A methionine in a loop of adenylate cyclase lay at the heart of the target site, contacted by two helices of a 94-residue minibinder. All structures and outcomes described here were computed, with no affinity measurements behind them.

Target sequence: MGVNVEIKAKCQNHDYVRSALEREKAVFVGVDNQVDTYFNTSRGRLKLREGMIEKALIYYERPDKPGPKRSSVWLYQVSNPKPLRNLLEKALGVRVVVRKRREIYRVGNVKIHLDEVPGLGWFLEVEAADEGGLIGERRLRAQCEHYLKLFGVRMEDLVATSYGDMLLETKSNNSGKCNHQAV

Starting binder sequence: SEKRKERKEYYKLLKKILKKAEKARKRGDLKNFVTREEVDRLQELGMELQDEFSEADIKRAERVVALAQQVKYRAELYEEFKKEIEELIEAVKN

Computed backbone of the complex, before any changes:
Amino acid sequence: MGVNVEIKAKCQNHDYVRSALEREKAVFVGVDNQVDTYFNTSRGRLKLREGMIEKALIYYERPDKPGPKRSSVWLYQVSNPKPLRNLLEKALGVRVVVRKRREIYRVGNVKIHLDEVPGLGWFLEVEAADEGGLIGERRLRAQCEHYLKLFGVRMEDLVATSYGDMLLETKSNNSGKCNHQAV
Amino acid sequence: SEKRKERKEYYKLLKKILKKAEKARKRGDLKNFVTREEVDRLQELGMELQDEFSEADIKRAERVVALAQQVKYRAELYEEFKKEIEELIEAVKN
């Protein structure tokens, strides 16, 4: 499928990023309201994305560390995801459901996402993709670093894990904090 | 019954958006003819009703969502948007 270098960061000021994207002459793709259903798997991450702009079954492998990182992505486009979701739910079980409002921009091979994620807050993602294999990982990393600087992303804003993992972590922490014996 | 109610709402919303787009086009300003709430609801209804449509009309609904947002920046897309939303309205009608 493809190799990406990508970053995720907390980002409270999407307007600042939008202004920078306008100066870069980024192509506005649209706002997509996505429901990502993550399924239980023994390896990597498997999710079904249900959105009006993006509908796909996505398998990916990516290290959990902050900053630009390589991901391996296999994507299967899906026209009608509901029967597939029901099948996978029965076969694998649901790990977590992530709902988000994703504002999508492109500059060549680079996708920029401005995300609003209920329960987590506001984020930005940069994905530099090498679909043809002609760019190379070094250049993809340089592209990501360019946008980090352009958007004023600081190291403490960088996020190591997926939204799904962050939501699961939030549920675990709330359960620990809400250690009220209901007996 | 719930699908029938949602289908009527979808039809009305699409017609409202088209009318607003036509008015904005006549004024020469496509910057703000559709609101965030309208785009959000359009997407929600499109996803809820996708089982009601052919694959071609599902794809058309996807294009309408994208084009309704893109014409703000690229006025040359207006005619494609108008064609796609008019055809979607016909499909939703019956």

That methionine, target Met52, was flanked by binder Gln43 and Met47 from helix 2 and Glu62 and Val65 from helix 3. Binder Gln43 and Gln69 hydrogen-bonded to the backbone of a target strand, while binder Arg36, Asp40 and Glu62 formed salt bridges with target Glu116, Arg101 and Lys55, respectively. Each candidate carried one or two replacements in the template, the best binder design up to that point.

## Candidate 1

The pair p.Ala66Ser + p.Tyr73Lys scored far below the starting template. In helix 3, Ala66 had grazed target Val29 and Tyr73 had rested against target Phe28. The candidate could not be placed reliably on the target. Both replacements put more polar side chains beside hydrophobic residues, but their effects could not be separated.

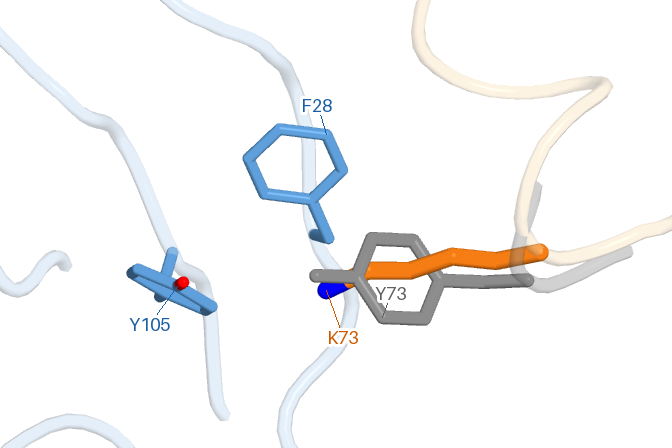
The p.Tyr73Lys replacement with target Phe28 and Tyr105, showing the old side chain in gray, the new one in orange and target residues in blue. The close-ups each come from a single predicted structure, whose polar contacts are dashed; the text counts only contacts that most of the models share.

## Candidate 2

Predicted binding was greatly reduced by p.Gln43Asn. From helix 2, Gln43 had hydrogen-bonded to the backbone of target Val31 and Asn33 and lain against Asp32, Asn33 and Met52. No dependable binding geometry emerged for the candidate. Asparagine keeps the amide but is one methylene shorter, suggesting that reach to the strand mattered.

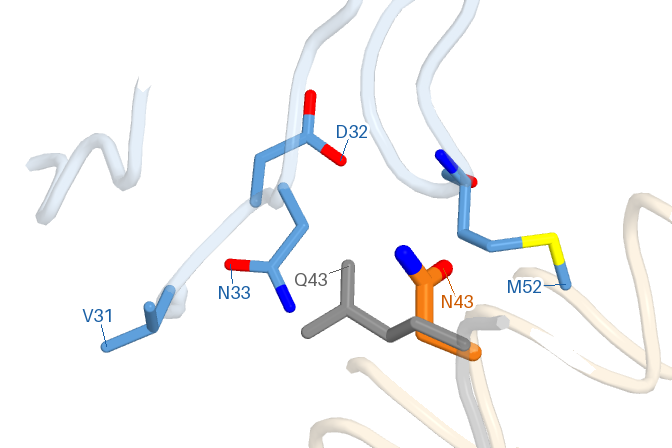
The p.Gln43Asn variant laid onto the template's pose, with target Val31, Asp32, Asn33 and Met52.

## Candidate 3

With p.Ala61Ile + p.Ala66Ile, predicted binding improved, and the candidate became the template. These helix 3 alanines had only brushed target Met52 and Val29, respectively. Ile61 now packed against target Met52 and Ile66 against target Ile53. The added hydrophobic contact plausibly outweighed the loss of packing between binder Met47 and target Lys55, and between binder Glu55 and target Ser79.

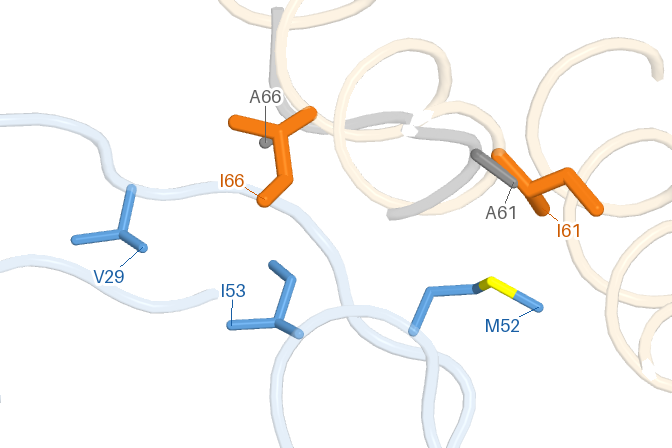
The p.Ala61Ile + p.Ala66Ile replacements with target Val29, Met52 and Ile53.

## Candidate 4

The combination p.Gln43Ser + p.Glu55Leu scored far below the template. Ser43 lost the glutamine's backbone hydrogen bonds and scarcely reached target Asn33 and Met52. In helix 3, Leu55 made no lasting contact where Glu55 had skimmed target Ser79. Given candidate 2, shortening residue 43 was the likelier cause, although it was not isolated here.

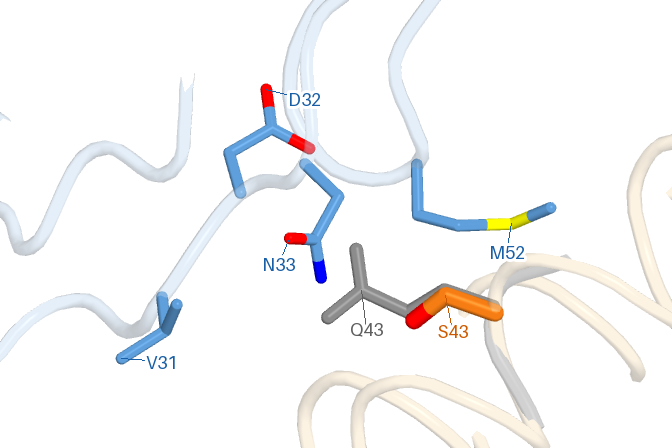
The p.Gln43Ser replacement with target Val31, Asp32, Asn33 and Met52.

## Candidate 5

Predicted binding was reduced with p.Arg36Glu + p.Arg74Lys. In helix 2, Arg36 had bridged to target Glu116 while lying against the like-charged target Arg101; Glu36 paired with Arg101 instead. Binder loop residue 74 made no persistent contact in either form, and binder Gln69 lost its packing against target Phe28. Relieving an apparent repulsion may not have compensated for the contacts given up.

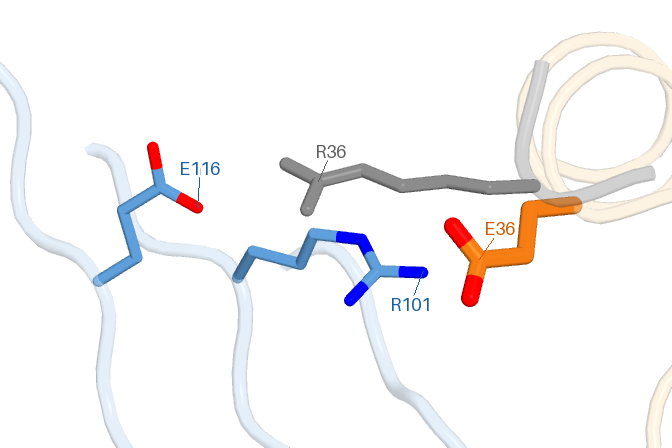
The p.Arg36Glu replacement with target Arg101 and Glu116.

## Candidate 6

Introducing p.Glu62Arg + p.Gln69Arg sharply reduced predicted binding. Glu62 had contacted target Met52 and formed a salt bridge with target Lys55. Gln69 had lain across target Phe28, Gly30 and Val31, hydrogen-bonding to the Val31 backbone. The candidate's placement was uncertain, so repulsion from the lysine and disruption at the strand both remained possible explanations.

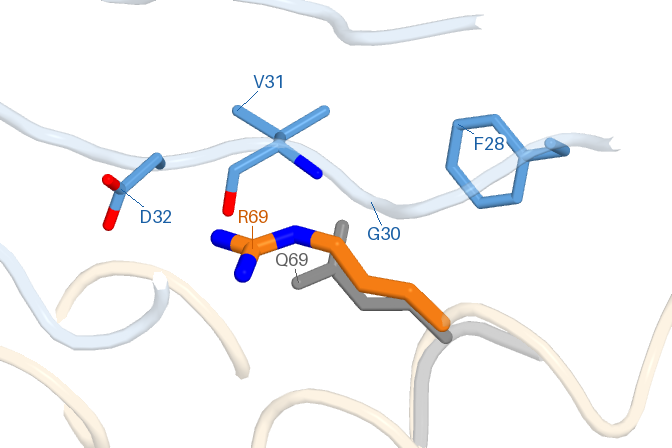
The p.Gln69Arg replacement, with the variant laid onto the template's pose, beside target Phe28, Gly30, Val31 and Asp32.

## Candidate 7

The single replacement p.Gln50Leu scored above the template and was carried forward. In helix 2, a hydrogen bond from Gln50 to target Lys55 gave way to packing of Leu50 against the same residue, and binder Met47 regained its contact with that lysine. The long hydrocarbon portion of lysine can support nonpolar packing, which may have suited leucine.

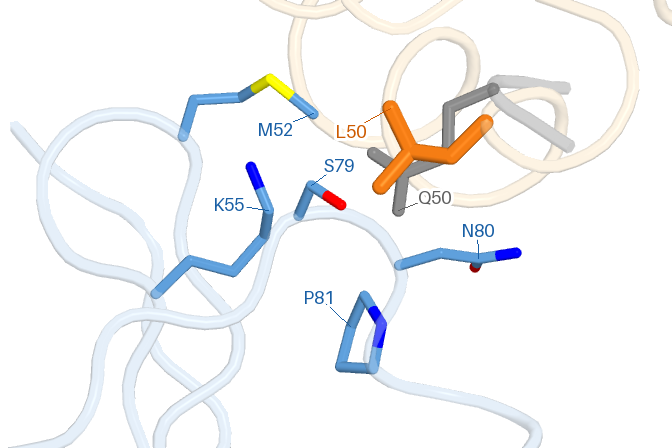
The p.Gln50Leu replacement with target Met52, Lys55, Ser79, Asn80 and Pro81.

## Candidate 8

A candidate bearing p.Glu48Lys + p.Leu50Phe scored below the template. In helix 2, Glu48 had formed a salt bridge with target Lys82, whereas Lys48 found no stable partner. Phe50 touched target Met52 and Pro81 as well as Lys55, but binder Met47 lost its Lys55 contact. Either the charge reversal or the bulky ring could have been responsible.

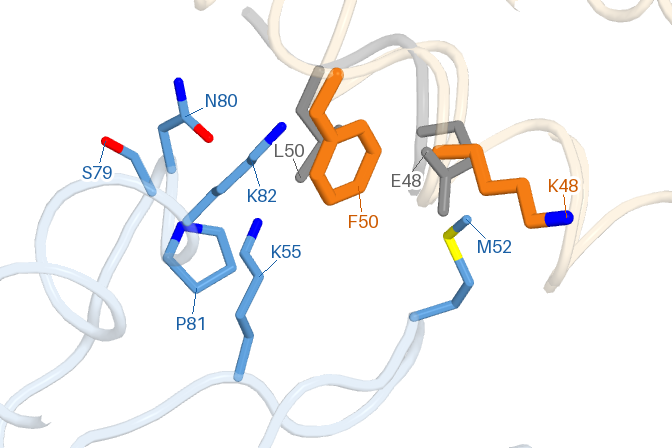
The p.Glu48Lys + p.Leu50Phe replacements with target Met52, Lys55, Pro81 and Lys82.

## Candidate 9

Predicted binding was reduced by p.Glu62Asp. Like the glutamate, Asp62 contacted target Met52 and formed a salt bridge with target Lys55, so the contacts did not explain the result. The shorter side chain may have made them with less favorable geometry.

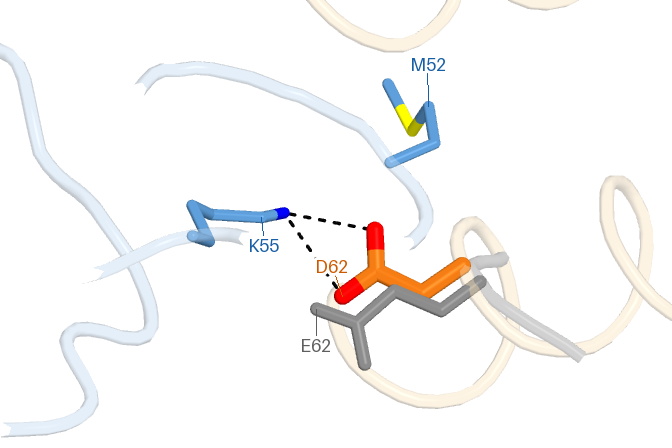
The p.Glu62Asp replacement with target Met52 and Lys55.

## Candidate 10

Together, p.Arg36Glu + p.Gln43Trp scored far below the template. The replacements removed the arginine that paired with target Glu116 and the amide that bonded to the backbone of target Val31 and Asn33, and no trustworthy arrangement of the complex resulted. The drop exceeded that of candidate 5, which also carried Glu36, suggesting that tryptophan fitted poorly beside the strand.

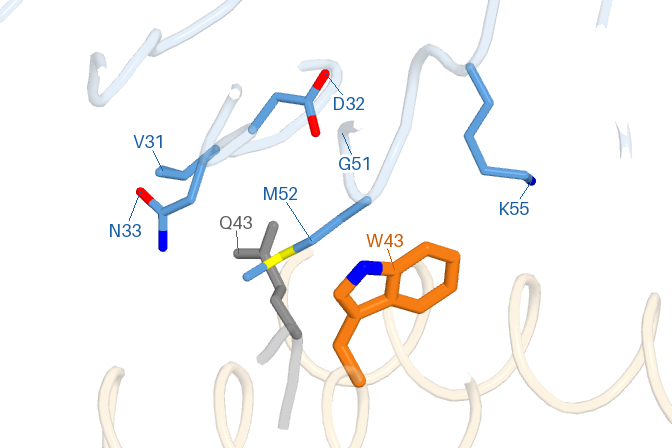
The p.Gln43Trp replacement with target Val31, Asp32, Asn33, Gly51, Met52 and Lys55.

## Candidate 11

After p.Tyr73Phe, predicted binding was essentially unchanged, and the template kept its tyrosine. Both rings rested against target Phe28, implying that the tyrosine hydroxyl contributed little at this end of helix 3.

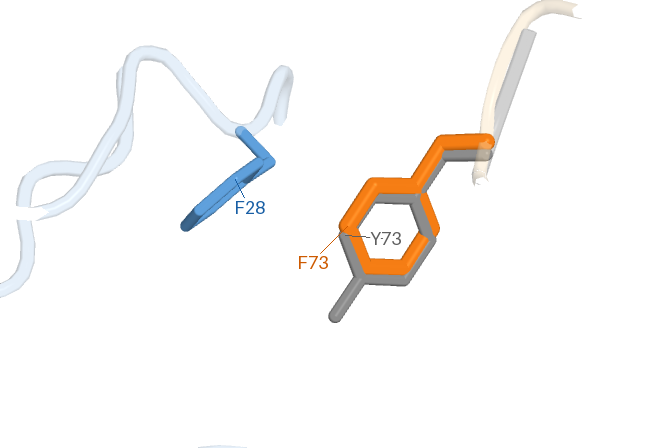
The p.Tyr73Phe replacement with target Phe28.

## Candidate 12

The reversion p.Ile66Ala scored below the template. Packing against target Ile53 disappeared, leaving only a glancing contact with target Val29. This isolated one replacement from candidate 3 and supported a contribution from Ile66, probably because its branched hydrocarbon reached a surface that alanine could not.

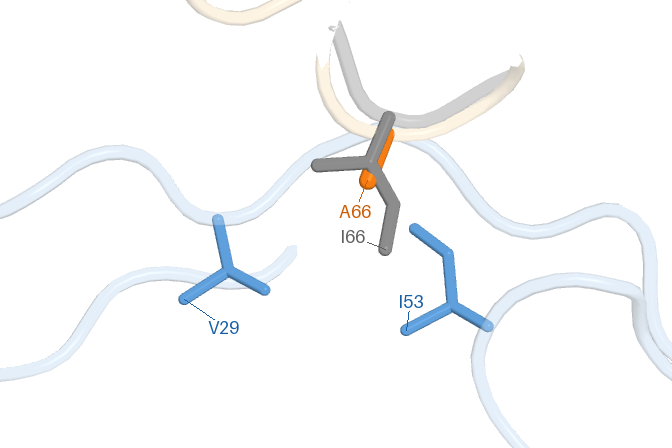
The p.Ile66Ala replacement with target Val29 and Ile53.

## Candidate 13

The pair p.Glu38Asp + p.Leu50Glu scored about level with the template and was not adopted. Residue 38, in helix 2, had no sustained target contact before or after. Glu50 exchanged leucine's packing against target Lys55 for a salt bridge. Binder Met47 lost packing against target Glu50 and Lys55 but gained a backbone hydrogen bond with target Lys82, while binder Glu62 gained packing against Lys55. The lysine thus appeared to accept either a nonpolar or an acidic partner.

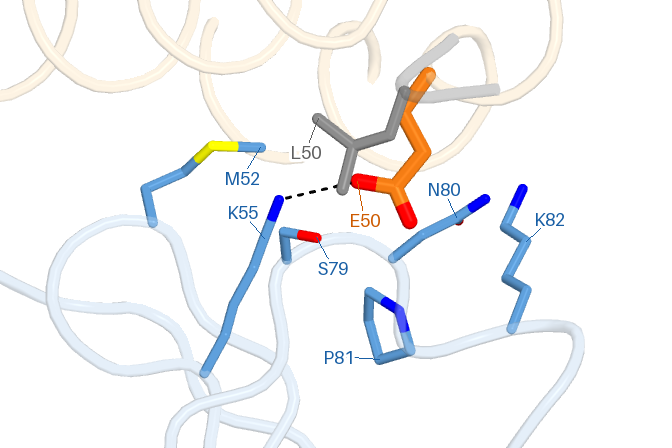
The p.Leu50Glu replacement with target Met52, Lys55, Ser79, Asn80, Pro81 and Lys82.

## Candidate 14

Predicted binding improved with p.Ile61Ala + p.Tyr73Lys, and both entered the template. Ala61 retained only a trace of the contact with target Met52, while Lys73 lay against target Phe28 as tyrosine had. Binder Glu55 and Ile58 gained packing against target Ser79, and binder Glu62 against target Ile53; binder Leu50 left target Lys55 and lay against Asn80 and Pro81.

The binder may have settled differently on the site, although neither replacement could be credited alone. Lys73 had also appeared in candidate 1, so that decline probably reflected Ser66 or the different sequence background.

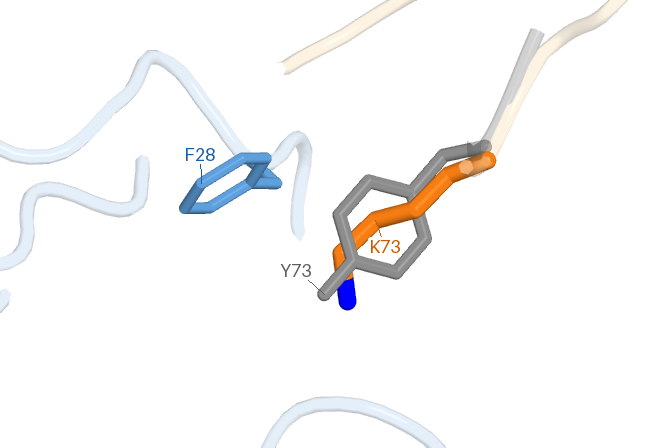
The p.Tyr73Lys replacement with target Phe28.

## Candidate 15

On the updated template, p.Glu62Asp again reduced predicted binding. The salt bridge with target Lys55 survived, but the residue's packing shifted from target Ile53 to Met52, and binder Ile58 lost target Ser79. New contacts from binder Glu48 to target Lys82 and binder Leu50 to target Lys55 did not compensate. The repeated result suggested that glutamate's length mattered even with charge preserved.

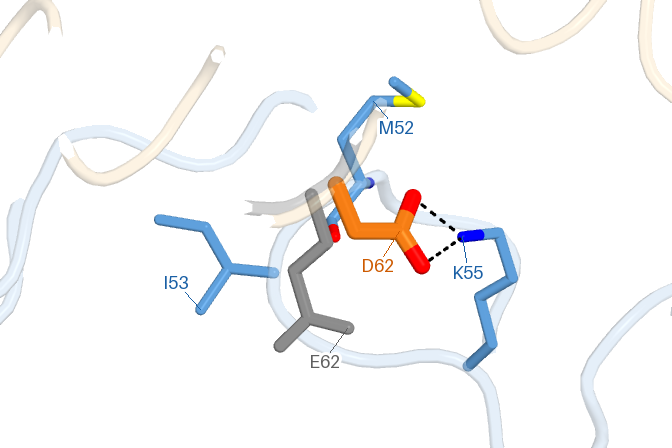
The p.Glu62Asp replacement with target Met52, Ile53 and Lys55.

## Candidate 16

With p.Glu38Asp + p.Leu50Gly, the candidate scored far below the template. Residue 38 again had no regular partner, and Gly50 lost leucine's contacts with target Asn80 and Pro81. Because Asp38 had been tolerated in candidate 13, glycine was the probable cause: it offers no side chain for packing and tends to destabilize helices.

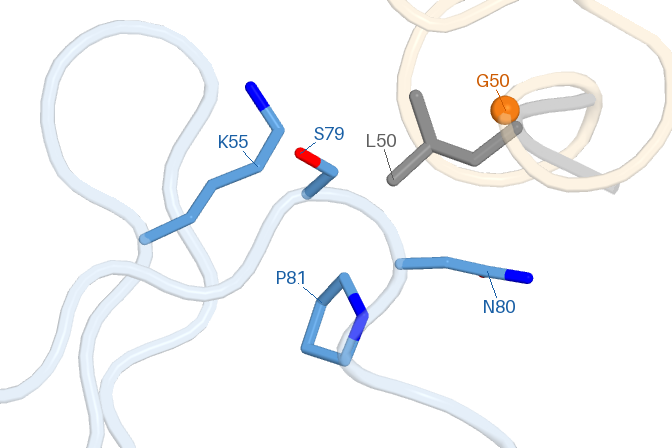
The p.Leu50Gly replacement with target Lys55, Ser79, Asn80 and Pro81.

## Candidate 17

The replacement p.Gln69Tyr reduced predicted binding. Tyr69 still lay against target Phe28 and Val31 and gained a hydrogen bond to target Arg101, but gave up the Gly30 contact and the Val31 backbone bond. Packing against target Ser79 and Asn80 was also lost, though binder Leu50 regained target Lys55. The slender amide apparently suited the strand better than a ring did.

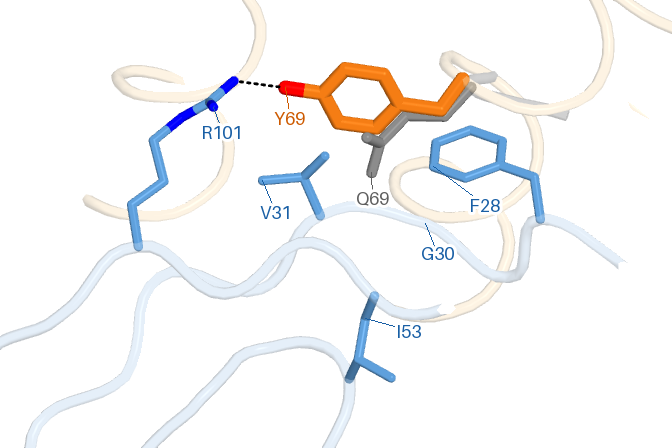
The p.Gln69Tyr replacement with target Phe28, Gly30, Val31, Ile53 and Arg101.

## Candidate 18

The combination p.Asp51Gln + p.Ala61Val scored below the template. In helix 2, Asp51 had hydrogen-bonded to target Asn80, whereas Gln51 only skirted target Asn80, Lys82 and Pro83. Val61 added packing against target Met52, but binder Leu50 lost target Asn80 and binder Glu62 lost target Ile53. The missing hydrogen bond, the added bulk or both could have accounted for the decline.

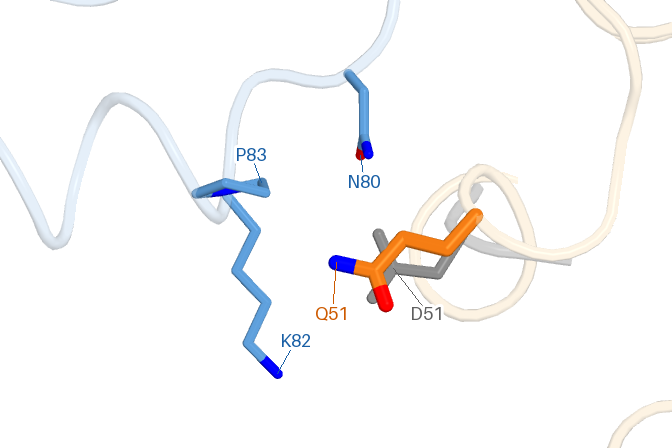
The p.Asp51Gln replacement with target Asn80, Lys82 and Pro83.

## Final design and target preferences

Candidate 14 was the best design overall and scored far above the start, from which it differed by p.Gln50Leu + p.Ala66Ile + p.Tyr73Lys. Its interface was predicted with confidence.

Final binder sequence: SEKRKERKEYYKLLKKILKKAEKARKRGDLKNFVTREEVDRLQELGMELLDEFSEADIKRAERVVILAQQVKKRAELYEEFKKEIEELIEAVKN

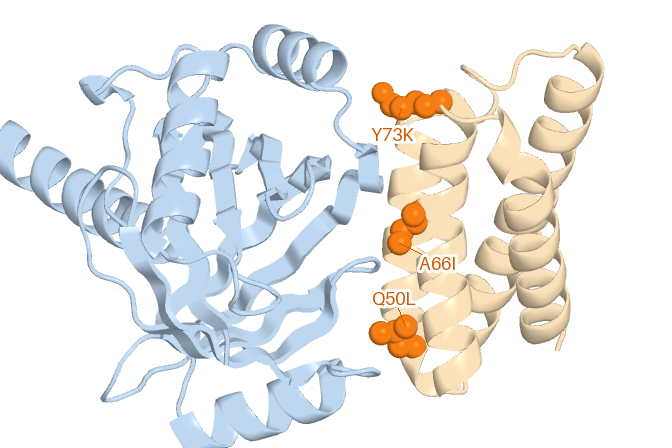
The final complex, with the target in pale blue, the binder in pale orange and side chains that differ from the start as orange spheres.

The predictions favored a binder that combined hydrogen bonds to the target strand with hydrophobic packing on the neighboring loop. Glutamines at binder positions 43 and 69 supplied the bonds to the backbone of target Val31 and Asn33. Binder Met47 and Val65, never varied, covered target Met52, and isoleucine was preferred over alanine at position 66, opposite target Ile53.

Around this core, the predictions favored glutamate over aspartate at binder position 62, facing target Lys55, and leucine at position 50, where glutamate did about as well on an earlier template. Keeping binder Arg36 for target Glu116 and binder Asp51 for target Asn80 was supported only by paired replacements. Position 73 accepted an aromatic ring or, alongside Ala61 and Ile66, a lysine against target Phe28.

The predictions argued against shortening or enlarging binder Gln43, placing bulky residues at 69 and, from paired replacements, using glycine at 50 or reversing charges at 36, 48 and 62. Extra contact alone was a poor guide: larger side chains at binder position 61 packed against target Met52, yet the best predicted binding came with alanine there.